Interviewer: Which surface of the target does the binder cover?

Designer: A patch of helices and loops, including the end of the chain, on a HicB family antitoxin from Burkholderiales. The binder is a nanobody. All structures and binding effects here are computed, not measured.

Interviewer: The target sequence is: MGDTDTPLNETKTYPIRLTGVANELLRNSYHYRGDLSDQLVNILSTLNLHQIQLHRIPKGRAAEAVPLRERPTVYTSVRLPVRLYEKVLKIGQDRNVSVNTMLNSAILEGFAKL

The starting nanobody is: EVQLVESGGGLVKPGGSLRLSCAASGRTLRFPVMAWFRQAPGKEREFVSAISVLGTTEYADSVKGRFTISRDNAKNSLYLQMNSLRAEDTAVYYCAAKNAPEYGVRESYFLYWGQGTLVTVSS

In silico complex, binder last:
């Protein structure tokens, strides 16, 4: 395991956890063509991840009895370049938050920019 | 199908106040950005104010300090409190929403529009 050993263009599928709000924003975008991964890559590539406001993900599993958009978390998976995922993870470590918090925060901040 | 419907327009004297509302109906979409635009007779439609799902706001310079935008994210409702109204605020006011992460408030980014509510500021 080492950053310098990763091929530049390698991608992997990562399990991720989003708030219902973040998941709804991604999936309801008019750019969404059923490819959550492309939307997330674009958002992550356009933000200064060191500077975004952090939005922590609630702990615990989503309750199945509530509508999807009202659930505290939604589990999904995304295909990301390994180097991008590792960058997000590293910045999260420096900011003392999980990679899922970084991803969720990036989605919320990316859609909220004016 | 999403529909936006404005209300609260009317006739008011200079210096007066009005509060506009915009209700979303149809699919339960949570819009990342909602906005007010206005069009005075014979003029192009212009940006008034926008608010994001996180509460971030933007105002046209001509309305700063006089207008306050707000929203209720659970209902996808949008509001505009207009104070210290002037004759030049006379226009049809439009509620608009976008559902993608384009930066800025260009009119072309907004895919959902109401039919407008008339505000007349006159002595």
């Amino acid at each position: 395991m080492g950053d310098t050993d990763t091929p530049l263009n390698e991608t992997k599928t990562y399990p991720i956890r989003l708030t219902g709000v973040a998941n709804e924003l991604l999936r309801n975008s008019y750019h969404y063509r059923g490819d959550l991964s492309d939307q997330l890559v674009n958002i992550l590539s356009t933000l200064n991840l060191h500077q975004i406001q952090l939005h922590r993900i609630p702990k615990g599993r989503a309750a199945e009895a509530v509508p999807l958009r009202e659930r505290p978390t939604v589990y999904t998976s995304v295909r990301l370049p390994v180097r991008l995922y590792e960058k997000v993870l590293k910045i999260g470590q420096d900011r003392n938050v999980s990679v899922n918090t970084m991803l969720n925060s990036a989605i919320l901040e990316g859609f909220a920019k004016l | 199908e999403v529909q936006l419907v404005e209300s609260g327009g009317g006739l008011v004297k200079p210096g007066g106040s009005l509060r506009l509302s915009c209700a979303a109906s149809g699919r339960t979409l949570r819009f990342p950005v909602m906005a007010w635009f206005r069009q005075a007779p014979g003029k192009e439609r212009e940006f008034v104010s926008a608010i994001s799902v996180l509460g971030t706001t933007e105002y046209a310079d001509s309305v700063k300090g006089r207008f306050t935008i707000s929203r209720d994210n659970a209902k996808n409702s949008l509001y505009l409190q207009m104070n210290s109204l002037r004759a030049e605020d006379t226009a049809v006011y439009y509620c608009a929403a976008k559902n993608a992460p384009e930066y800025g408030v260009r009119e072309s980014y907004f895919l959902y529009w109401g039919q407008g509510t008339l505000v007349t500021v006159s002595s």

Numbering runs sequentially along each chain, with no antibody scheme. How do they meet?

Designer: Of the binder's three loops, CDR1 lies against target V21, E24, L25 and N28. CDR2 covers target H55, L108 and A112, while CDR3 spans target N28 to H31 and F111. All three reach the target's terminal L114.

Interviewer: Binder R30 touches target V21, sits near the like-charged R69, and makes a salt bridge and a backbone hydrogen bond with E24. What does R30K do to affinity?

Designer: It reduces predicted affinity sharply, and no reliable binding pose emerges. Lysine keeps the positive charge with a shorter reach, but the contacts don't explain so large a loss.

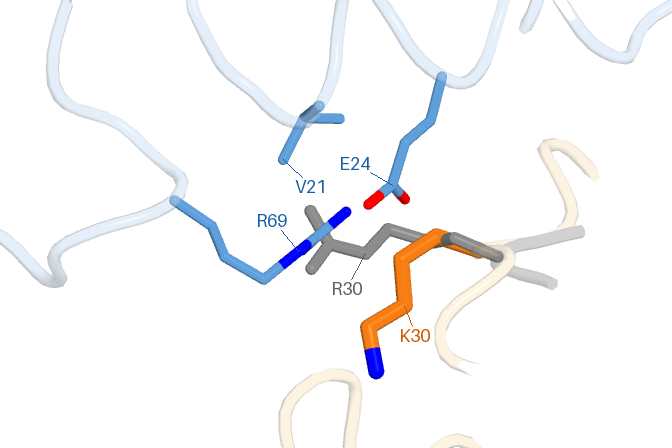
R30K beside target V21, E24 and R69, with the old side chain gray, the new one orange and target residues blue. Only one of the repeated predictions is pictured each time, with dashes for its possible hydrogen bonds; some don't hold up in repeat predictions, and the text doesn't count them.

Interviewer: Binder A100 only grazes target S29, H31 and F111. Predict the consequence of A100Y for engagement.

Designer: Probably much weaker engagement. The nanobody has no convincing placement, perhaps because a rigid aromatic ring cannot fit where the methyl group sits.

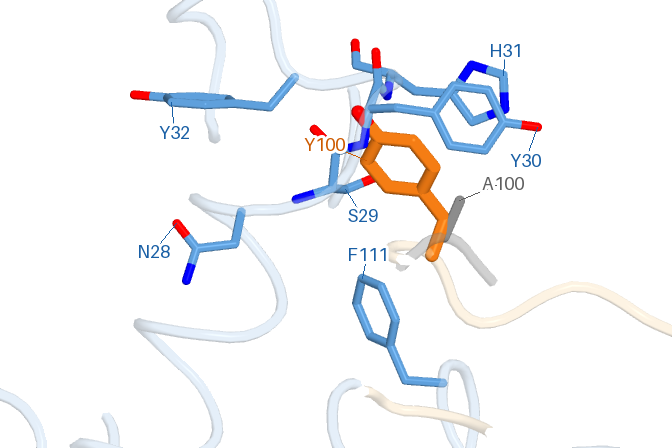
A100Y laid onto the earlier design's pose, with target N28 to Y32 and F111.

Interviewer: Binder S52 rests on target A112, binder P101 on target F111, and binder G104 pairs its backbone with target L114. Is the effect of S52N+P101V+G104I positive, negative or null?

Designer: Strongly negative in the prediction, with no dependable pose. Replacing proline and glycine may reshape CDR3, though no single swap can be blamed.

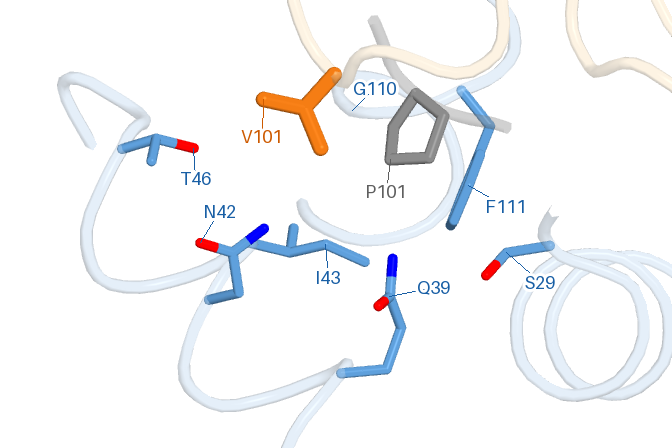
P101V with nearby target residues, including S29, I43 and F111.

Interviewer: Binder L29 lies against target N28. What does L29F do to affinity?

Designer: It raises predicted affinity, and this variant becomes the current lead. The phenylalanine keeps target N28 and also reaches E24, so its broader face probably covers more of that helix.

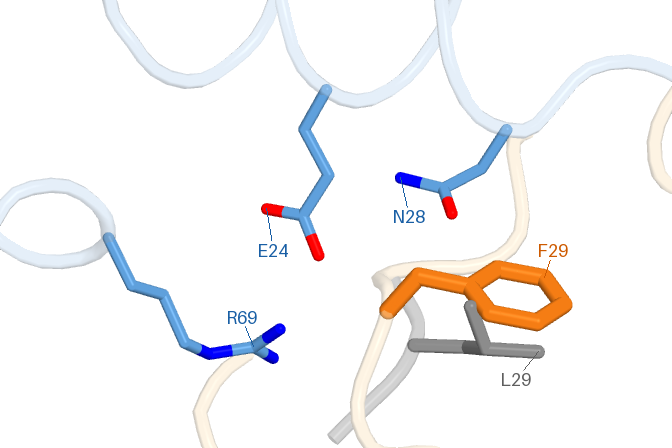
L29F with target E24, N28 and R69.

Interviewer: In the current lead, binder R30 retains its contacts with target V21 and E24 and hydrogen-bonds to the backbone of R69. What do you expect from R30I?

Designer: Probably stronger engagement, so R30I joins L29F in the current lead. Isoleucine gives up the salt bridge but nestles against target V21, E24 and L25, keeping the backbone bond to E24. Binder N99 gains a backbone bond with target Y30, while binder F29 and P101 lose target E24 and I43, respectively. A branched hydrophobic group plausibly suits this patch, and it removes a positive charge near target R69.

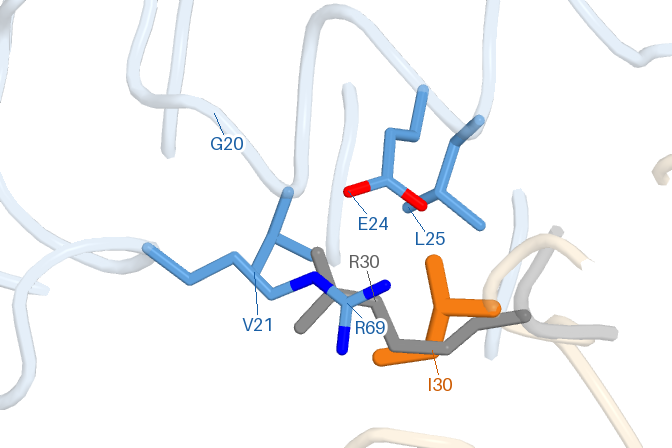
R30I with target G20, V21, E24, L25 and R69.

Interviewer: Binder A100 now brushes target S29, Y30, H31 and F111. Is the effect of A100R positive, negative or null?

Designer: About null, as computed, and the current lead stays. Arginine makes only glancing contacts, binder N99 loses its hold on target Y30, and binder E102 loses its hydrogen bond to target H31. Its flexibility may let it fit where tyrosine's ring does not.

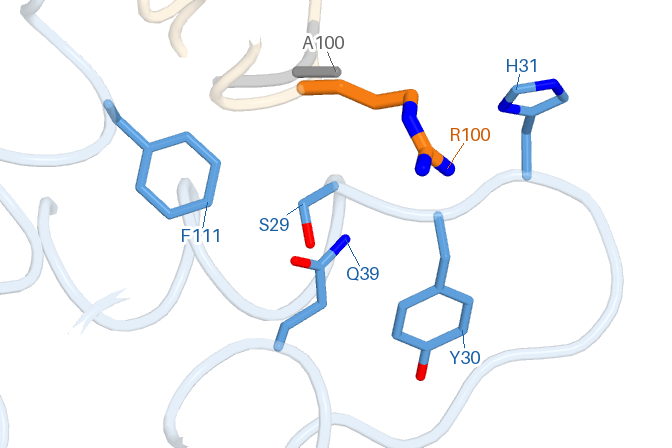
A100R with target S29, Y30, H31, Q39 and F111.

Interviewer: Binder N99 hydrogen-bonds to the backbones of target N28 and Y30 and sits against S29 and Y30. What does N99W do to affinity?

Designer: It greatly reduces expected affinity, leaving no trustworthy pose. Tryptophan is probably too large for a place where a small polar residue meets the target's backbone.

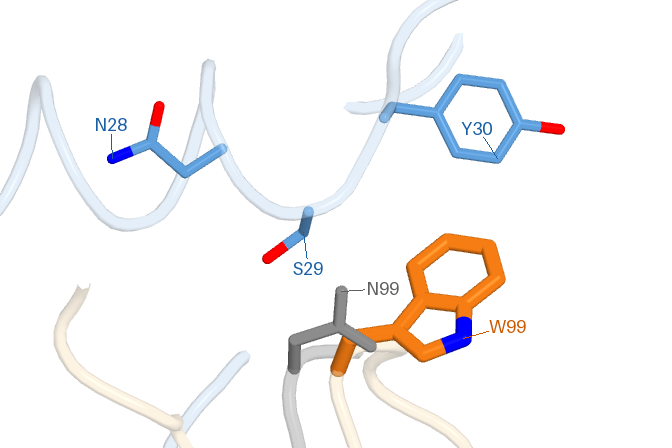
N99W with target N28, S29 and Y30.

Interviewer: Binder P32 sits on target L25 and F111, while binder A50 and T57 skim target L114. Predict the consequence of P32M+A50Y+T57V.

Designer: Probably far weaker engagement, and the complex is uncertain. Losing proline's compact fit or adding tyrosine's bulk could be responsible, but this trial doesn't separate the swaps.

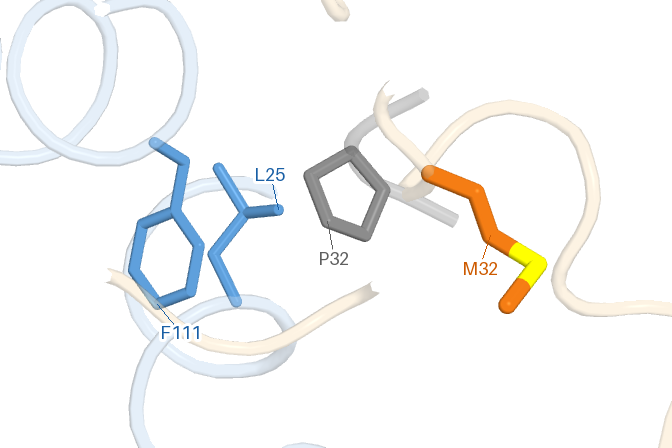
P32M with target L25 and F111.

Interviewer: Back to binder N99 and its bonds to target N28 and Y30. Which way does N99Y move affinity?

Designer: The predicted effect is strongly negative. Tyrosine touches target S29 and Y32 but makes neither hydrogen bond. Binder E102 also loses its bond to target H31, and binder L111 leaves target Y30. Both aromatic swaps suggest that asparagine's size and hydrogen bonding help seat CDR3.

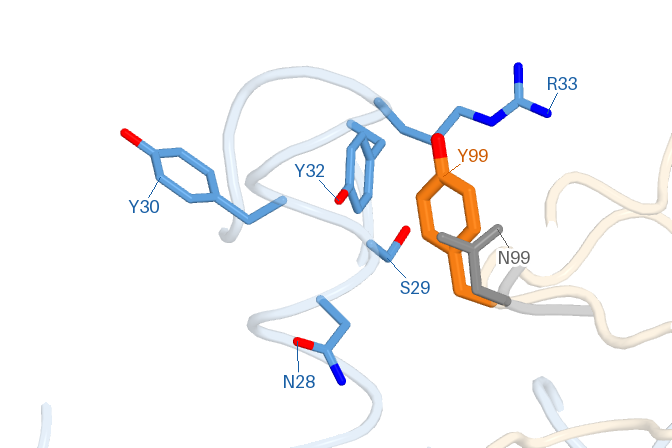
N99Y with target N28, S29, Y30, Y32 and R33.

Interviewer: Binder T57 skims target L114, binder A100 grazes target S29 to H31 and F111, and binder Y103 lies on target K113 and L114. What does T57Y+A100R+Y103T do to affinity?

Designer: It raises modelled affinity, and all three enter the current lead. Binder T103 touches and hydrogen-bonds to target K113, binder R100 settles against target Y30, and binder Y57 hardly meets target L114. Binder E102 gains packing against target H31, while binder T56 eases off target L114. The new CDR3 contacts may explain the gain, but no swap earns individual credit, and A100R alone is about neutral.

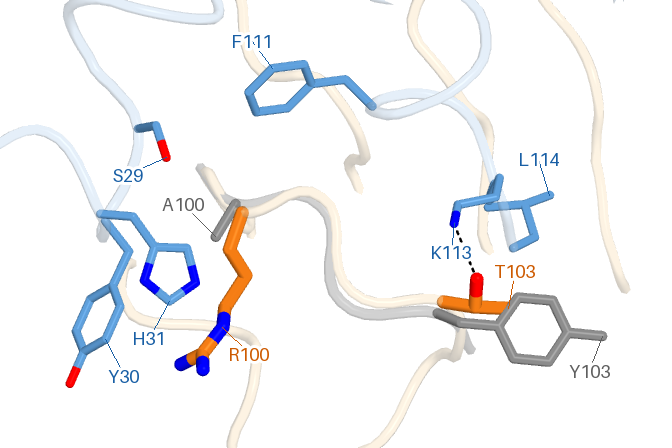
A100R+Y103T with target S29, Y30, H31, F111, K113 and L114.

Interviewer: Binder Y57 has just that faint contact with target L114. What is your forecast for Y57E?

Designer: Probably much weaker engagement. Glutamate touches just as lightly, and binder T56 regains target L114, so the contacts don't explain it. Repulsion from the target's terminal carboxylate is one possibility.

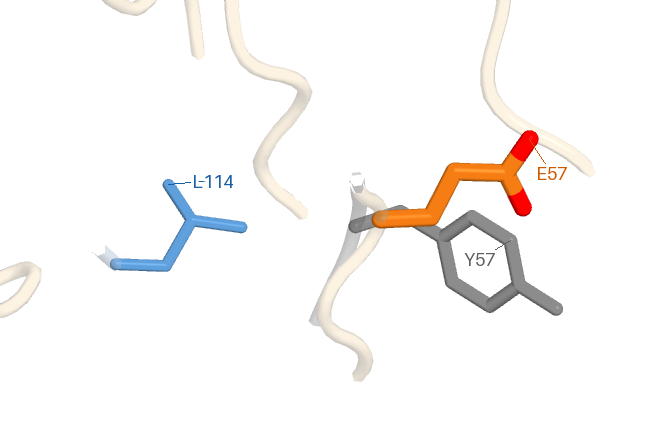
Y57E with target L114.

Interviewer: Binder A50 also lies at the edge of target L114. Is the effect of A50D positive, negative or null?

Designer: Heavily negative by prediction, without a credible pose. Aspartate may be costly to bury beside a leucine, especially near the chain's negatively charged end.

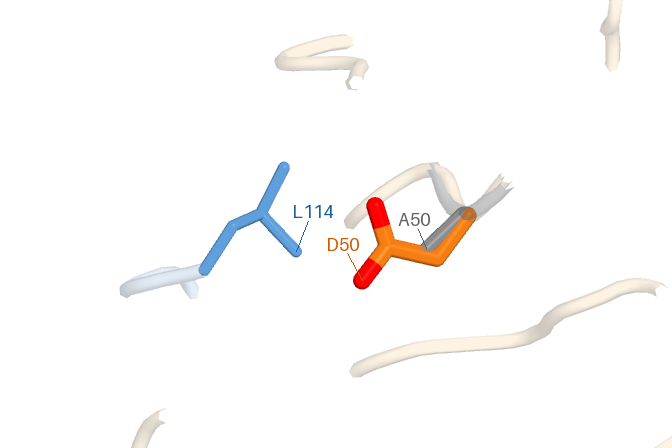
A50D laid onto the earlier design's pose, with target L114.

Interviewer: Binder V33 presses against target L114. What does V33L do to affinity?

Designer: It cuts computed affinity substantially. Leucine still meets target L114, but binder I30 loses target V21. The longer side chain may nudge CDR1 out of position.

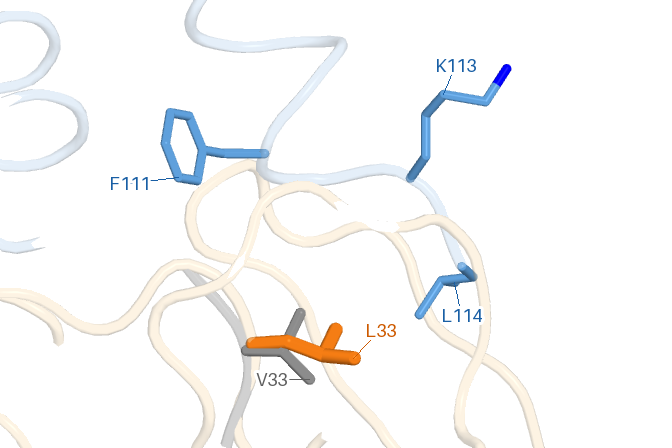
V33L with target F111, K113 and L114.

Interviewer: Binder L54 fits among target H55, L108, E109 and A112. Predict the consequence of L54N.

Designer: Probably far weaker engagement. Asparagine keeps target L108 and A112 and hydrogen-bonds to E109, but loses H55. CDR3 also loses hydrogen bonds to target Y30 and H31. One new polar bond apparently cannot replace leucine's hydrophobic fit.

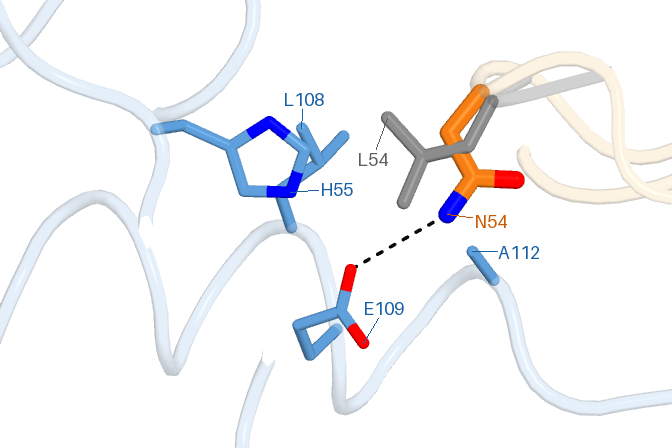
L54N with target H55, L108, E109 and A112.

Interviewer: Binder I30 covers target V21, E24 and L25. Binder A50 and T56 brush target L114, with the threonine also near target A112. Is I30Y+A50I+T56W positive, negative or null for affinity?

Designer: Strongly negative, as modelled. The new tyrosine keeps target V21 and the backbone bond to E24, but trades packing against E24 and L25 for R69. Binder I50 meets target L114, and binder W56 covers target E109, A112 and K113. Added contact evidently needn't mean a better fit. Leaving target L25 may matter, but the swaps aren't isolated.

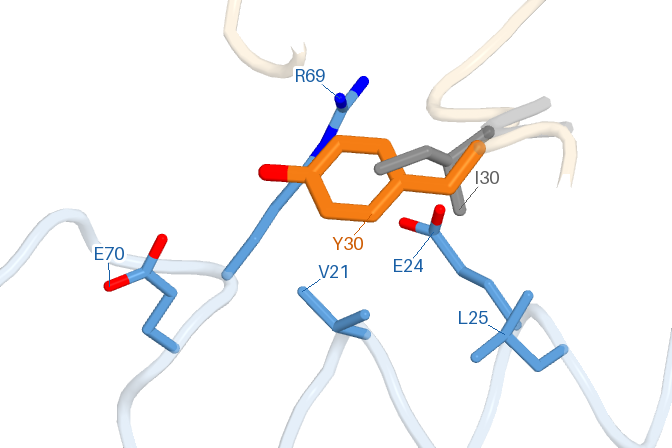
I30Y with target V21, E24, L25, R69 and E70.

Interviewer: Binder E58 scarcely reaches target L114. What does E58K do to affinity?

Designer: It reduces predicted affinity, and the current lead stays. Lysine makes the same marginal contact, so the contacts offer no explanation, though reversing the charge could act at longer range.

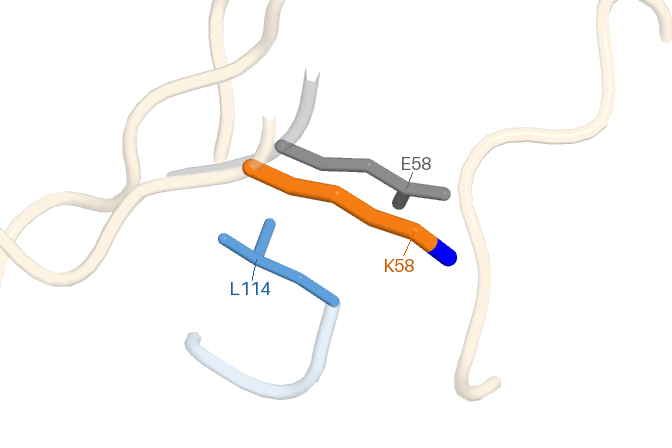
E58K with target L114.

Interviewer: Which design ranks best overall?

Designer: The one carrying L29F+R30I+T57Y+A100R+Y103T. It is predicted to bind far better than the start, with a confidently modelled interface. Its sequence is: EVQLVESGGGLVKPGGSLRLSCAASGRTFIFPVMAWFRQAPGKEREFVSAISVLGTYEYADSVKGRFTISRDNAKNSLYLQMNSLRAEDTAVYYCAAKNRPETGVRESYFLYWGQGTLVTVSS

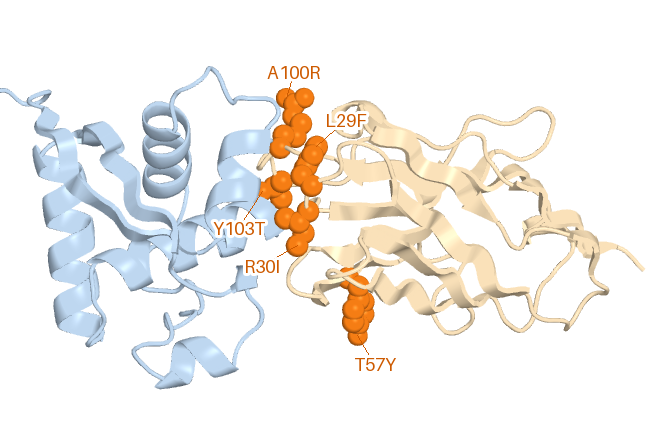
The whole final complex, with the target pale blue, the binder pale orange and side chains that differ from the start as orange spheres.

Interviewer: What does this target want from a binder?

Designer: The predictions favor closely fitted hydrophobic side chains on its helices: phenylalanine at binder 29 against target N28, isoleucine at binder 30 against target V21 and L25, and leucine at binder 54 against target L108 and A112. Compact binder P32 and V33 cover target F111 and L114.

Along the target's loops, they favor small polar residues, above all binder N99 against the backbone of target N28 to Y30, with binder E102 bonding to target H31. Binder Y57, R100 and T103 are favored as a set, the latter two meeting target Y30 and K113.

On the binder, the predictions argue against aromatic rings at 99 or 100, lysine at 30 or 58, extra length at 33, a polar replacement at 54, and acidic side chains at 50 or 57, near the end of the target's chain.